# Designing a helical minibinder for a bacterial DUF4276 protein

How does a small helical protein grip a surface that mixes charge with grease? This site, on a bacterial DUF4276 family protein, sets arginines and a lysine on loops alongside a helical valine and leucine, so a binder has both kinds of chemistry to deal with.

The target sequence: MTRLVAIVEGHGEVQAVPVLVRRIASAALPGVAVDVPRPIRVKRHRILKEGELERAIELAARQAGPDGRILVLLDADEECPKTLAENIRRRAAAVRGDRRICAVLAKTEYEAWFVAAVESIVGQRGIRRRSTSDNPEAISDAKGWLSNHMEGSRSYSEVLDQPALSAVFDLDLARKRSPSFDKMWRDVASLLAP

The starting binder: QSFAEALAESLPDIAEFWPILLDQLSTAETDEEFEDVIELFEEFKEKEESKITDPELRQIVEDVFEALRKEFEKLVAEKKEEVARQ

Modelled complex:
Amino acid sequence: MTRLVAIVEGHGEVQAVPVLVRRIASAALPGVAVDVPRPIRVKRHRILKEGELERAIELAARQAGPDGRILVLLDADEECPKTLAENIRRRAAAVRGDRRICAVLAKTEYEAWFVAAVESIVGQRGIRRRSTSDNPEAISDAKGWLSNHMEGSRSYSEVLDQPALSAVFDLDLARKRSPSFDKMWRDVASLLAP
Amino acid sequence: QSFAEALAESLPDIAEFWPILLDQLSTAETDEEFEDVIELFEEFKEKEESKITDPELRQIVEDVFEALRKEFEKLVAEKKEEVARQ
Repeated sequence: MTRLVAIVEGHGEVQAVPVLVRRIASAALPGVAVDVPRPIRVKRHRILKEGELERAIELAARQAGPDGRILVLLDADEECPKTLAENIRRRAAAVRGDRRICAVLAKTEYEAWFVAAVESIVGQRGIRRRSTSDNPEAISDAKGWLSNHMEGSRSYSEVLDQPALSAVFDLDLARKRSPSFDKMWRDVASLLAP
Repeated sequence: QSFAEALAESLPDIAEFWPILLDQLSTAETDEEFEDVIELFEEFKEKEESKITDPELRQIVEDVFEALRKEFEKLVAEKKEEVARQ
């Protein structure tokens, strides 16, 4: 049983990320049993402050145990995903260099991964039948994009829809159309490998 | 669209939310985790109330959330007591 403790920024991710990690593990590492406990949530405006990331990493390390793995998953927003991920990894290793730690930045936010696979979620959560965007990662407001593609006056709810969509969206299609999701896939698979 | 029909459209999201909130509470153990679950309730409440432009309908939904808040606060206190006994 391989334990992975996630550090996330939003209430929707607290439920969605364990679902997504289990799906990736099942697809990429058949036969590896995973344990994905409740994520540690730290608000976006706090997580990168000096001391806050370090405290979250220490807590995650204690929850994960000596053989457990740690994933930091944040939205990139307007930051460079590669630069921010390297900064997070460096700070995390300085605190708990004795752990396997990975940082993934969703470009520009987690919901872009749903946009990348939107054909696969038509009919889910009120999403209307639409072609995907030519470049899902160029959308600055993926949540708003999803809301504009929902029936009626319905709008996207992180709390209700993020976990539900994370359970069903087509992972292969998202990998094909979102480089940041392809990295998420690869990093989680590497992190969970024996 | 009748008043009752408009209310029923608002309540399905609240009904779906409640078990999510309780599940999050069931795994809370630290002060930060309890604050997080409380914030989850407050932020969801504010978002749902902001969708409603009819003042009478908004008041009804606010009253529903106030009743839910009282039950939620009771459950939080019970969970904190349970954790303290471990």

Every structure and binding outcome here comes from computation, not experiment. Each variant is built on and compared with the best design so far, the incumbent.

## Variant 1

Would you keep E to Y at position 16, D to H at 36 and E to S at 43? Cut them; predicted binding worsens sharply.

In the incumbent, binder E16 on helix 1 forms a salt bridge with target R125 and rests against target L160, while binder D36 on helix 2 pairs with target R41. Binder E43 only grazes target H11. The variant has no reliable placement, plausibly because neither tyrosine nor histidine supplies the lost negative charge.

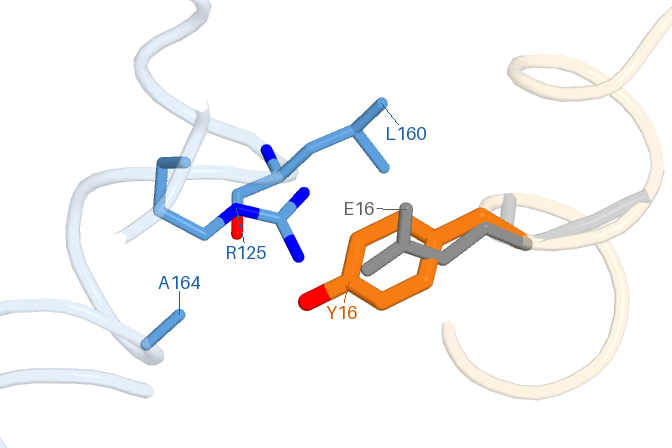
E to Y at 16, overlaid on the incumbent's pose near target R125 and L160, with the old side chain gray, the new orange and target residues blue. In every panel, a dashed line is a polar contact in that particular model; only those that persist from model to model count as bonds in the text.

## Variant 2

After Q to W at position 24, E to R at 33 and L to V at 40, how well does this binder bind? Probably far less well.

Binder position 24 trades a hydrogen bond with target R38 for packing on target H11 and Q15. The new R33 puts positive charge beside that same arginine, and the shorter V40 loses target V159. Repulsion and lost packing may outweigh the contacts gained.

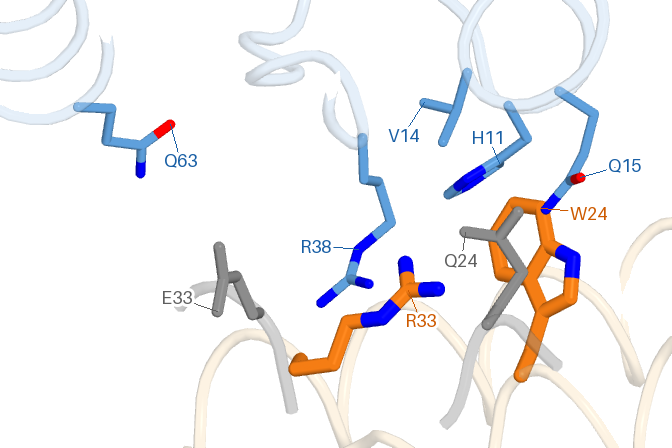
Q to W at 24 and E to R at 33, with target H11, Q15 and R38.

## Variant 3

What do I to W at position 20, D to Q at 23 and E to K at 33 do to target engagement? Probably weaken it greatly.

Binder I20 and D23 only brush the target, while E33 lies against target R38. No dependable pose emerges. Lysine may repel that arginine, or tryptophan may crowd the interface.

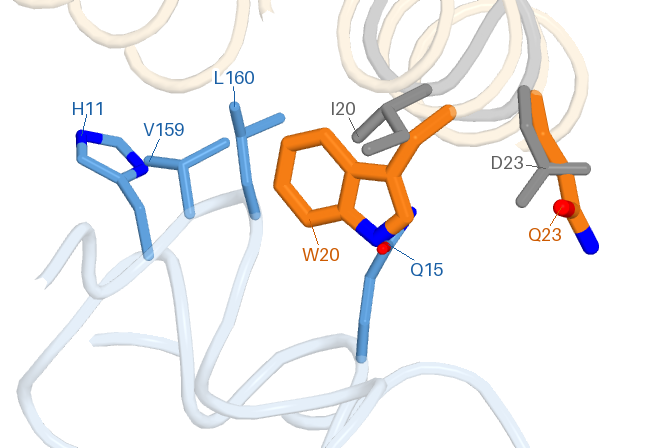
I to W at 20 and D to Q at 23, overlaid on the incumbent's pose near target H11, Q15, V159 and L160.

## Variant 4

What is your call on L to R at position 7, P to A at 12, D to P at 31 and E to D at 73? Keep them; predicted binding improves, making this the incumbent.

None of these residues holds a steady target contact, before or after. Elsewhere, binder Q1 gains a hydrogen bond to target S153, while binder Q24 loses one to target R38. The contacts do not explain the gain. Proline suits a helix's start better than its middle, so the changes at 12 and 31 may steady the fold.

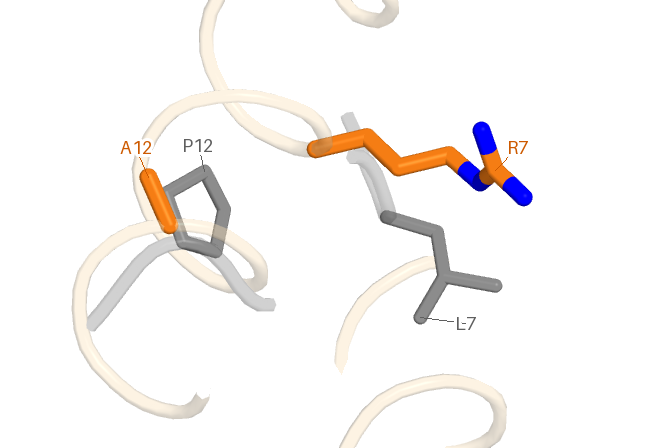
L to R at 7 and P to A at 12, with no target residue near enough to draw.

## Variant 5

How does binding fare after E to Q at position 16, D to R at 23, D to N at 36 and E to R at 43? Probably much worse.

The model cannot place this binder with confidence. Amides at 16 and 36 keep the acids' shapes but cannot form salt bridges with target R125 and R41. The added arginines may also disfavor this positive surface.

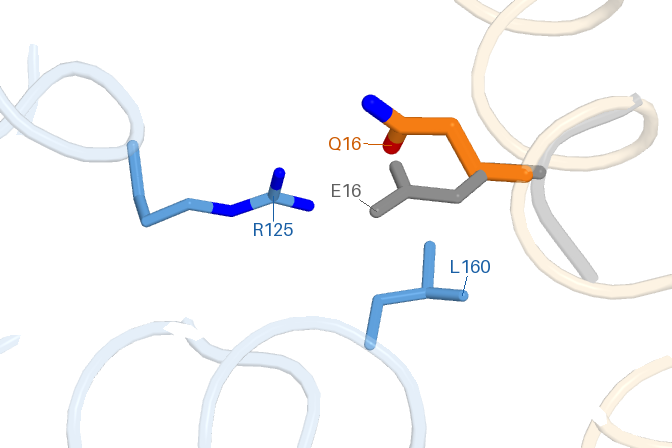
E to Q at 16, overlaid on the incumbent's pose near target R125 and L160.

## Variant 6

What happens to engagement with F to H at position 17, E to D at 39, F to Y at 44 and K to R at 51? It probably becomes far weaker.

Binder F17 and F44 cover target V159, with F44 also reaching L160. Binder E39 pairs with target R41 and K43, and K51 skims target S155. The variant finds no convincing pose. Adding polar groups over a hydrophobic patch is one possible cause.

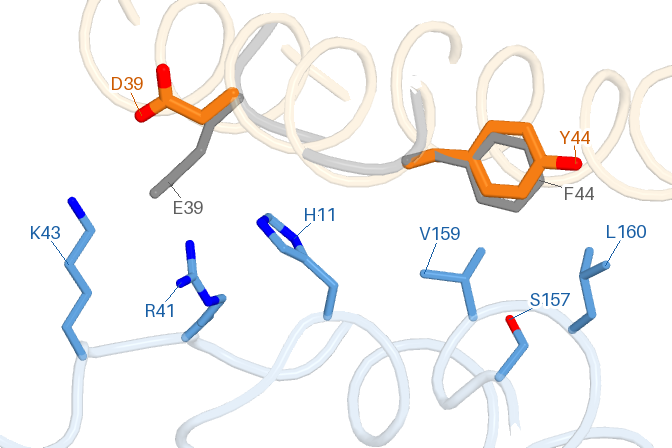
E to D at 39 and F to Y at 44, overlaid on the incumbent's pose near target R41, K43, V159 and L160.

## Variant 7

Would you keep I to Y at position 20, T to Y at 27, E to G at 33 and F to T at 44? Cut them; predicted binding falls steeply.

Binder Y20 adds a hydrogen bond to the backbone of target H11. But Y27 merely packs on target R38 where threonine hydrogen-bonds, G33 lets go of that arginine, and T44 scarcely reaches the hydrophobic patch. Glycine may also loosen helix 2.

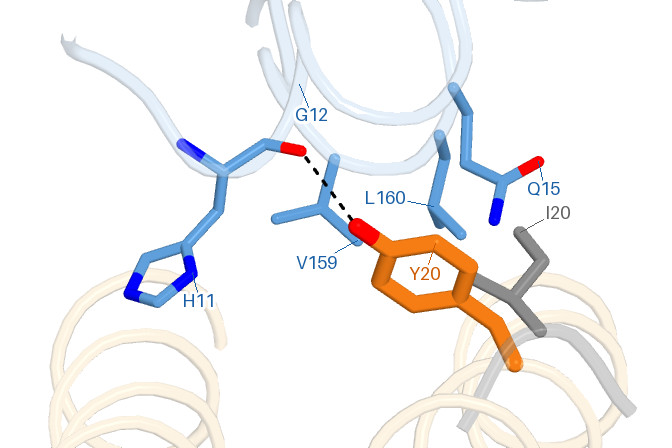
I to Y at 20, with target H11, Q15, V159 and L160.

## Variant 8

After Q to D at position 1, E to Q at 9 and E to D at 39, how well does this binder bind? Probably better, and it becomes the incumbent.

Binder D1 gives up the bond to target S153, but Q9 packs against and hydrogen-bonds to target R154, which glutamate barely reaches. Binder D39 retains the salt bridges to target R41 and K43 and adds a hydrogen bond to target H11, which binder L40's backbone and E43 now also engage. The shorter acid may let helix 2 sit more snugly, though no mutation is tested alone.

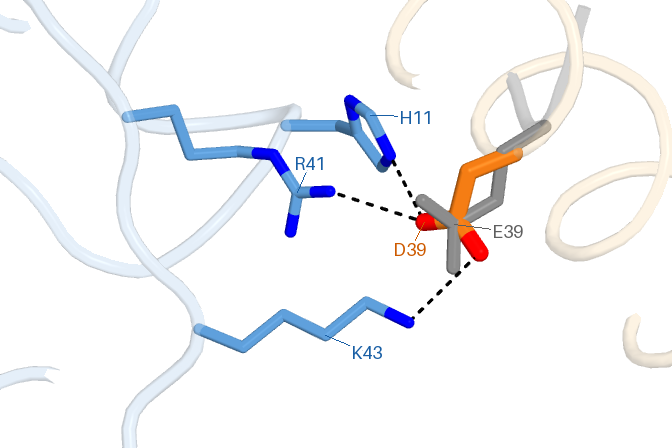
E to D at 39, with target H11, R41 and K43.

## Variant 9

What do you predict for engagement after Q to D at position 9, E to D at 43 and F to V at 44? Probably a large drop.

Binder D9 leaves target R154 for S153, and D43 still touches target H11. Binder V44 keeps target V159 but loses L160, suggesting that valine is too small to span the patch.

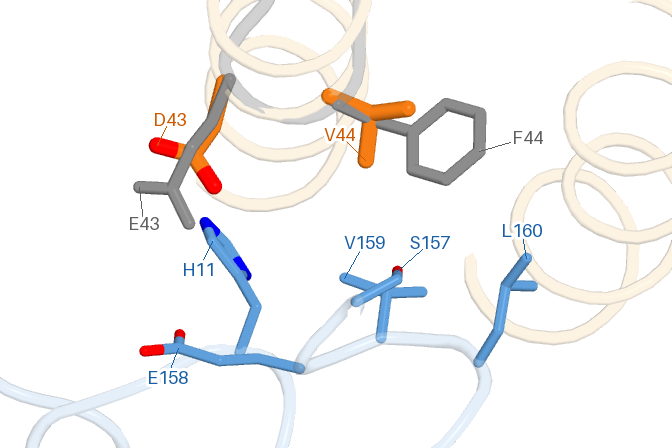
F to V at 44 and E to D at 43, with target H11, E158, V159 and L160.

## Variant 10

Keep or cut F to L at position 17, L to V at 21, D to F at 23 and T to I at 30? Cut; predicted binding is far worse.

Only binder F17 has a steady target contact to lose, against V159. No trustworthy pose remains. Leucine may fill that space poorly, or the other mutations may disturb the fold.

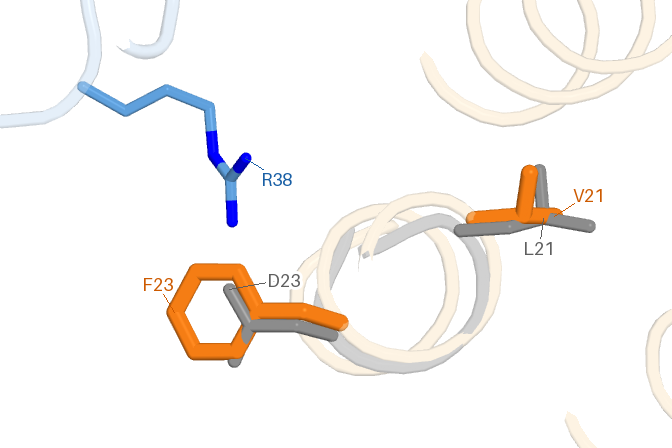
D to F at 23 and L to V at 21, overlaid on the incumbent's pose near target R38.

## Variant 11

How well does the binder hold after E to V at position 16, E to Q at 43, F to L at 44 and E to V at 48? Probably far less well.

Its placement becomes uncertain. Neutralizing binder E43 should ease repulsion from target E158, but valine at 16 cannot pair with target R125, and leucine at 44 offers less surface than phenylalanine.

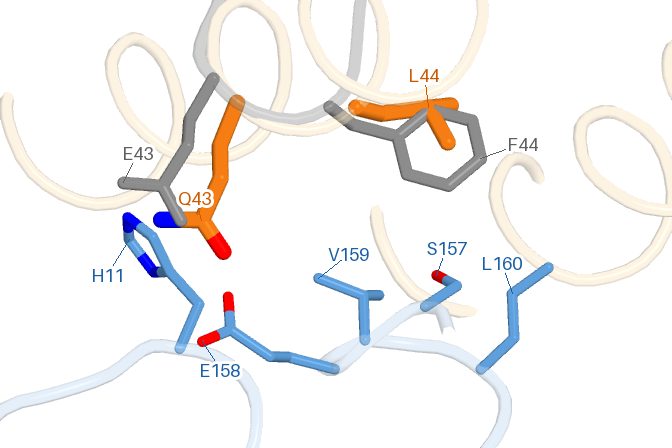
F to L at 44 and E to Q at 43, overlaid on the incumbent's pose near target H11, E158, V159 and L160.

## Variant 12

How does engagement respond to I to V at position 38, T to S at 53 and F to L at 72? Probably with no real change, so the incumbent stays.

These conservative mutations make no lasting target contact. Binder F44 slips off target V159 without evident cost, so a lost contact need not decide an outcome.

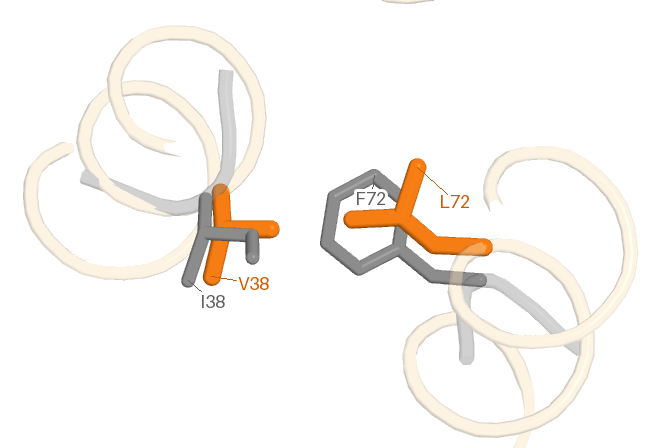
I to V at 38 and F to L at 72, with no target residue near enough to draw.

## Variant 13

What is your call on D to Y at position 23, E to D at 32 and D to K at 36? Cut them; predicted binding drops heavily.

Of these binder residues, only D36 steadily engages the target, through R41. Lysine would turn that attraction into repulsion, which may explain why no credible pose is found.

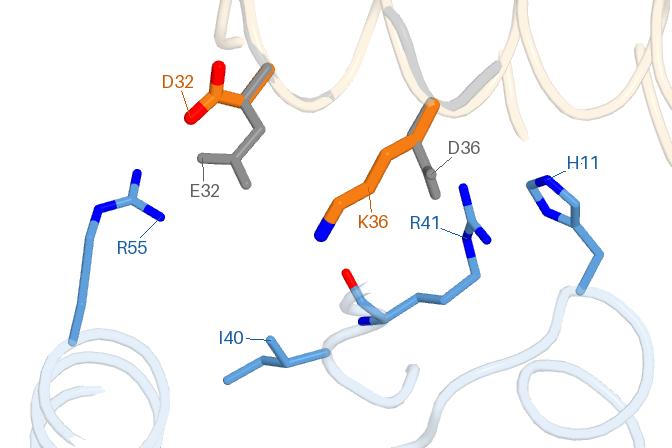
D to K at 36 and E to D at 32, overlaid on the incumbent's pose near target R41 and R55.

## Variant 14

After E to A at position 32, L to V at 40, F to V at 44 and E to Y at 48, how well does this binder bind? Probably much less well.

Binder A32 and Y48 stay clear of the target. V40 loses the backbone hydrogen bond to target H11, V44 loses target L160, and binder D39 parts from target K43. Smaller side chains seem to seat helix 2 poorly.

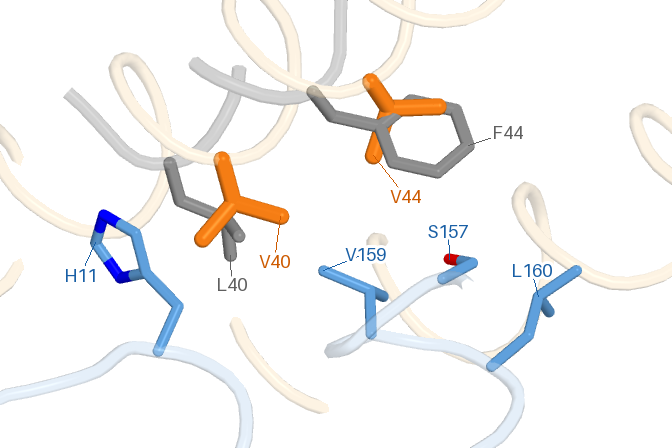
L to V at 40 and F to V at 44, with target H11, V159 and L160.

## Variant 15

What follows for engagement from Q to F at position 9, E to Q at 32, D to N at 39 and L to I at 40? Probably a severe weakening.

Binder F9 still packs on target R154 but cannot hydrogen-bond to it. Neutral N39 loses the salt bridges to target R41 and K43, and I40 keeps its packing but not the backbone bond to target H11. These polar losses are the likeliest cause.

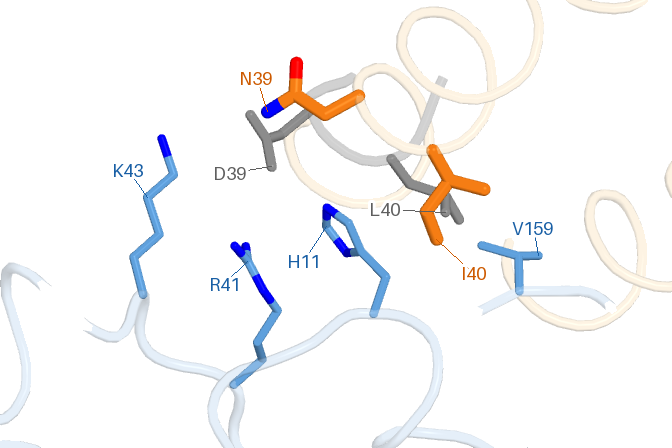
L to I at 40 and D to N at 39, with target H11, R41, K43 and V159.

## What this target wants

The best design is variant 8, which also carries the mutations of variant 4. It has a confidently modelled interface and is predicted to bind far better than the start.

Its sequence: DSFAEARAQSLADIAEFWPILLDQLSTAETPEEFEDVIDLFEEFKEKEESKITDPELRQIVEDVFEALRKEFDKLVAEKKEEVARQ

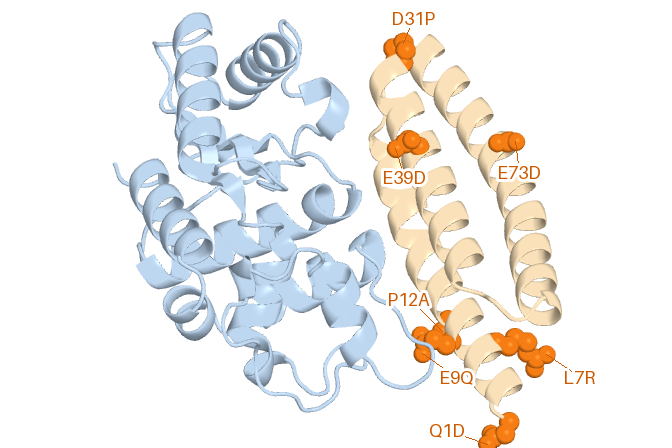
The final complex, with the target pale blue, the binder pale orange and side chains that differ from the start as orange spheres.

Because mutations come in groups, each position's role is an inference. The predictions favor acids at binder positions 16, 36 and 39, facing target R125, R41 and K43, with the aspartate at 39 also reaching H11. They favor large hydrophobic side chains at binder F17, L40 and F44, supported by I20, over the target's V159 and L160 patch. Around the edge, they favor hydrogen bonds from binder Q9, T27 and K51 to target R154, R38 and S155, and a salt bridge from binder K47 to target E158.

They disfavor neutralizing those acids, placing positive charge at binder 33 or 36, and making the hydrophobic residues smaller or more polar.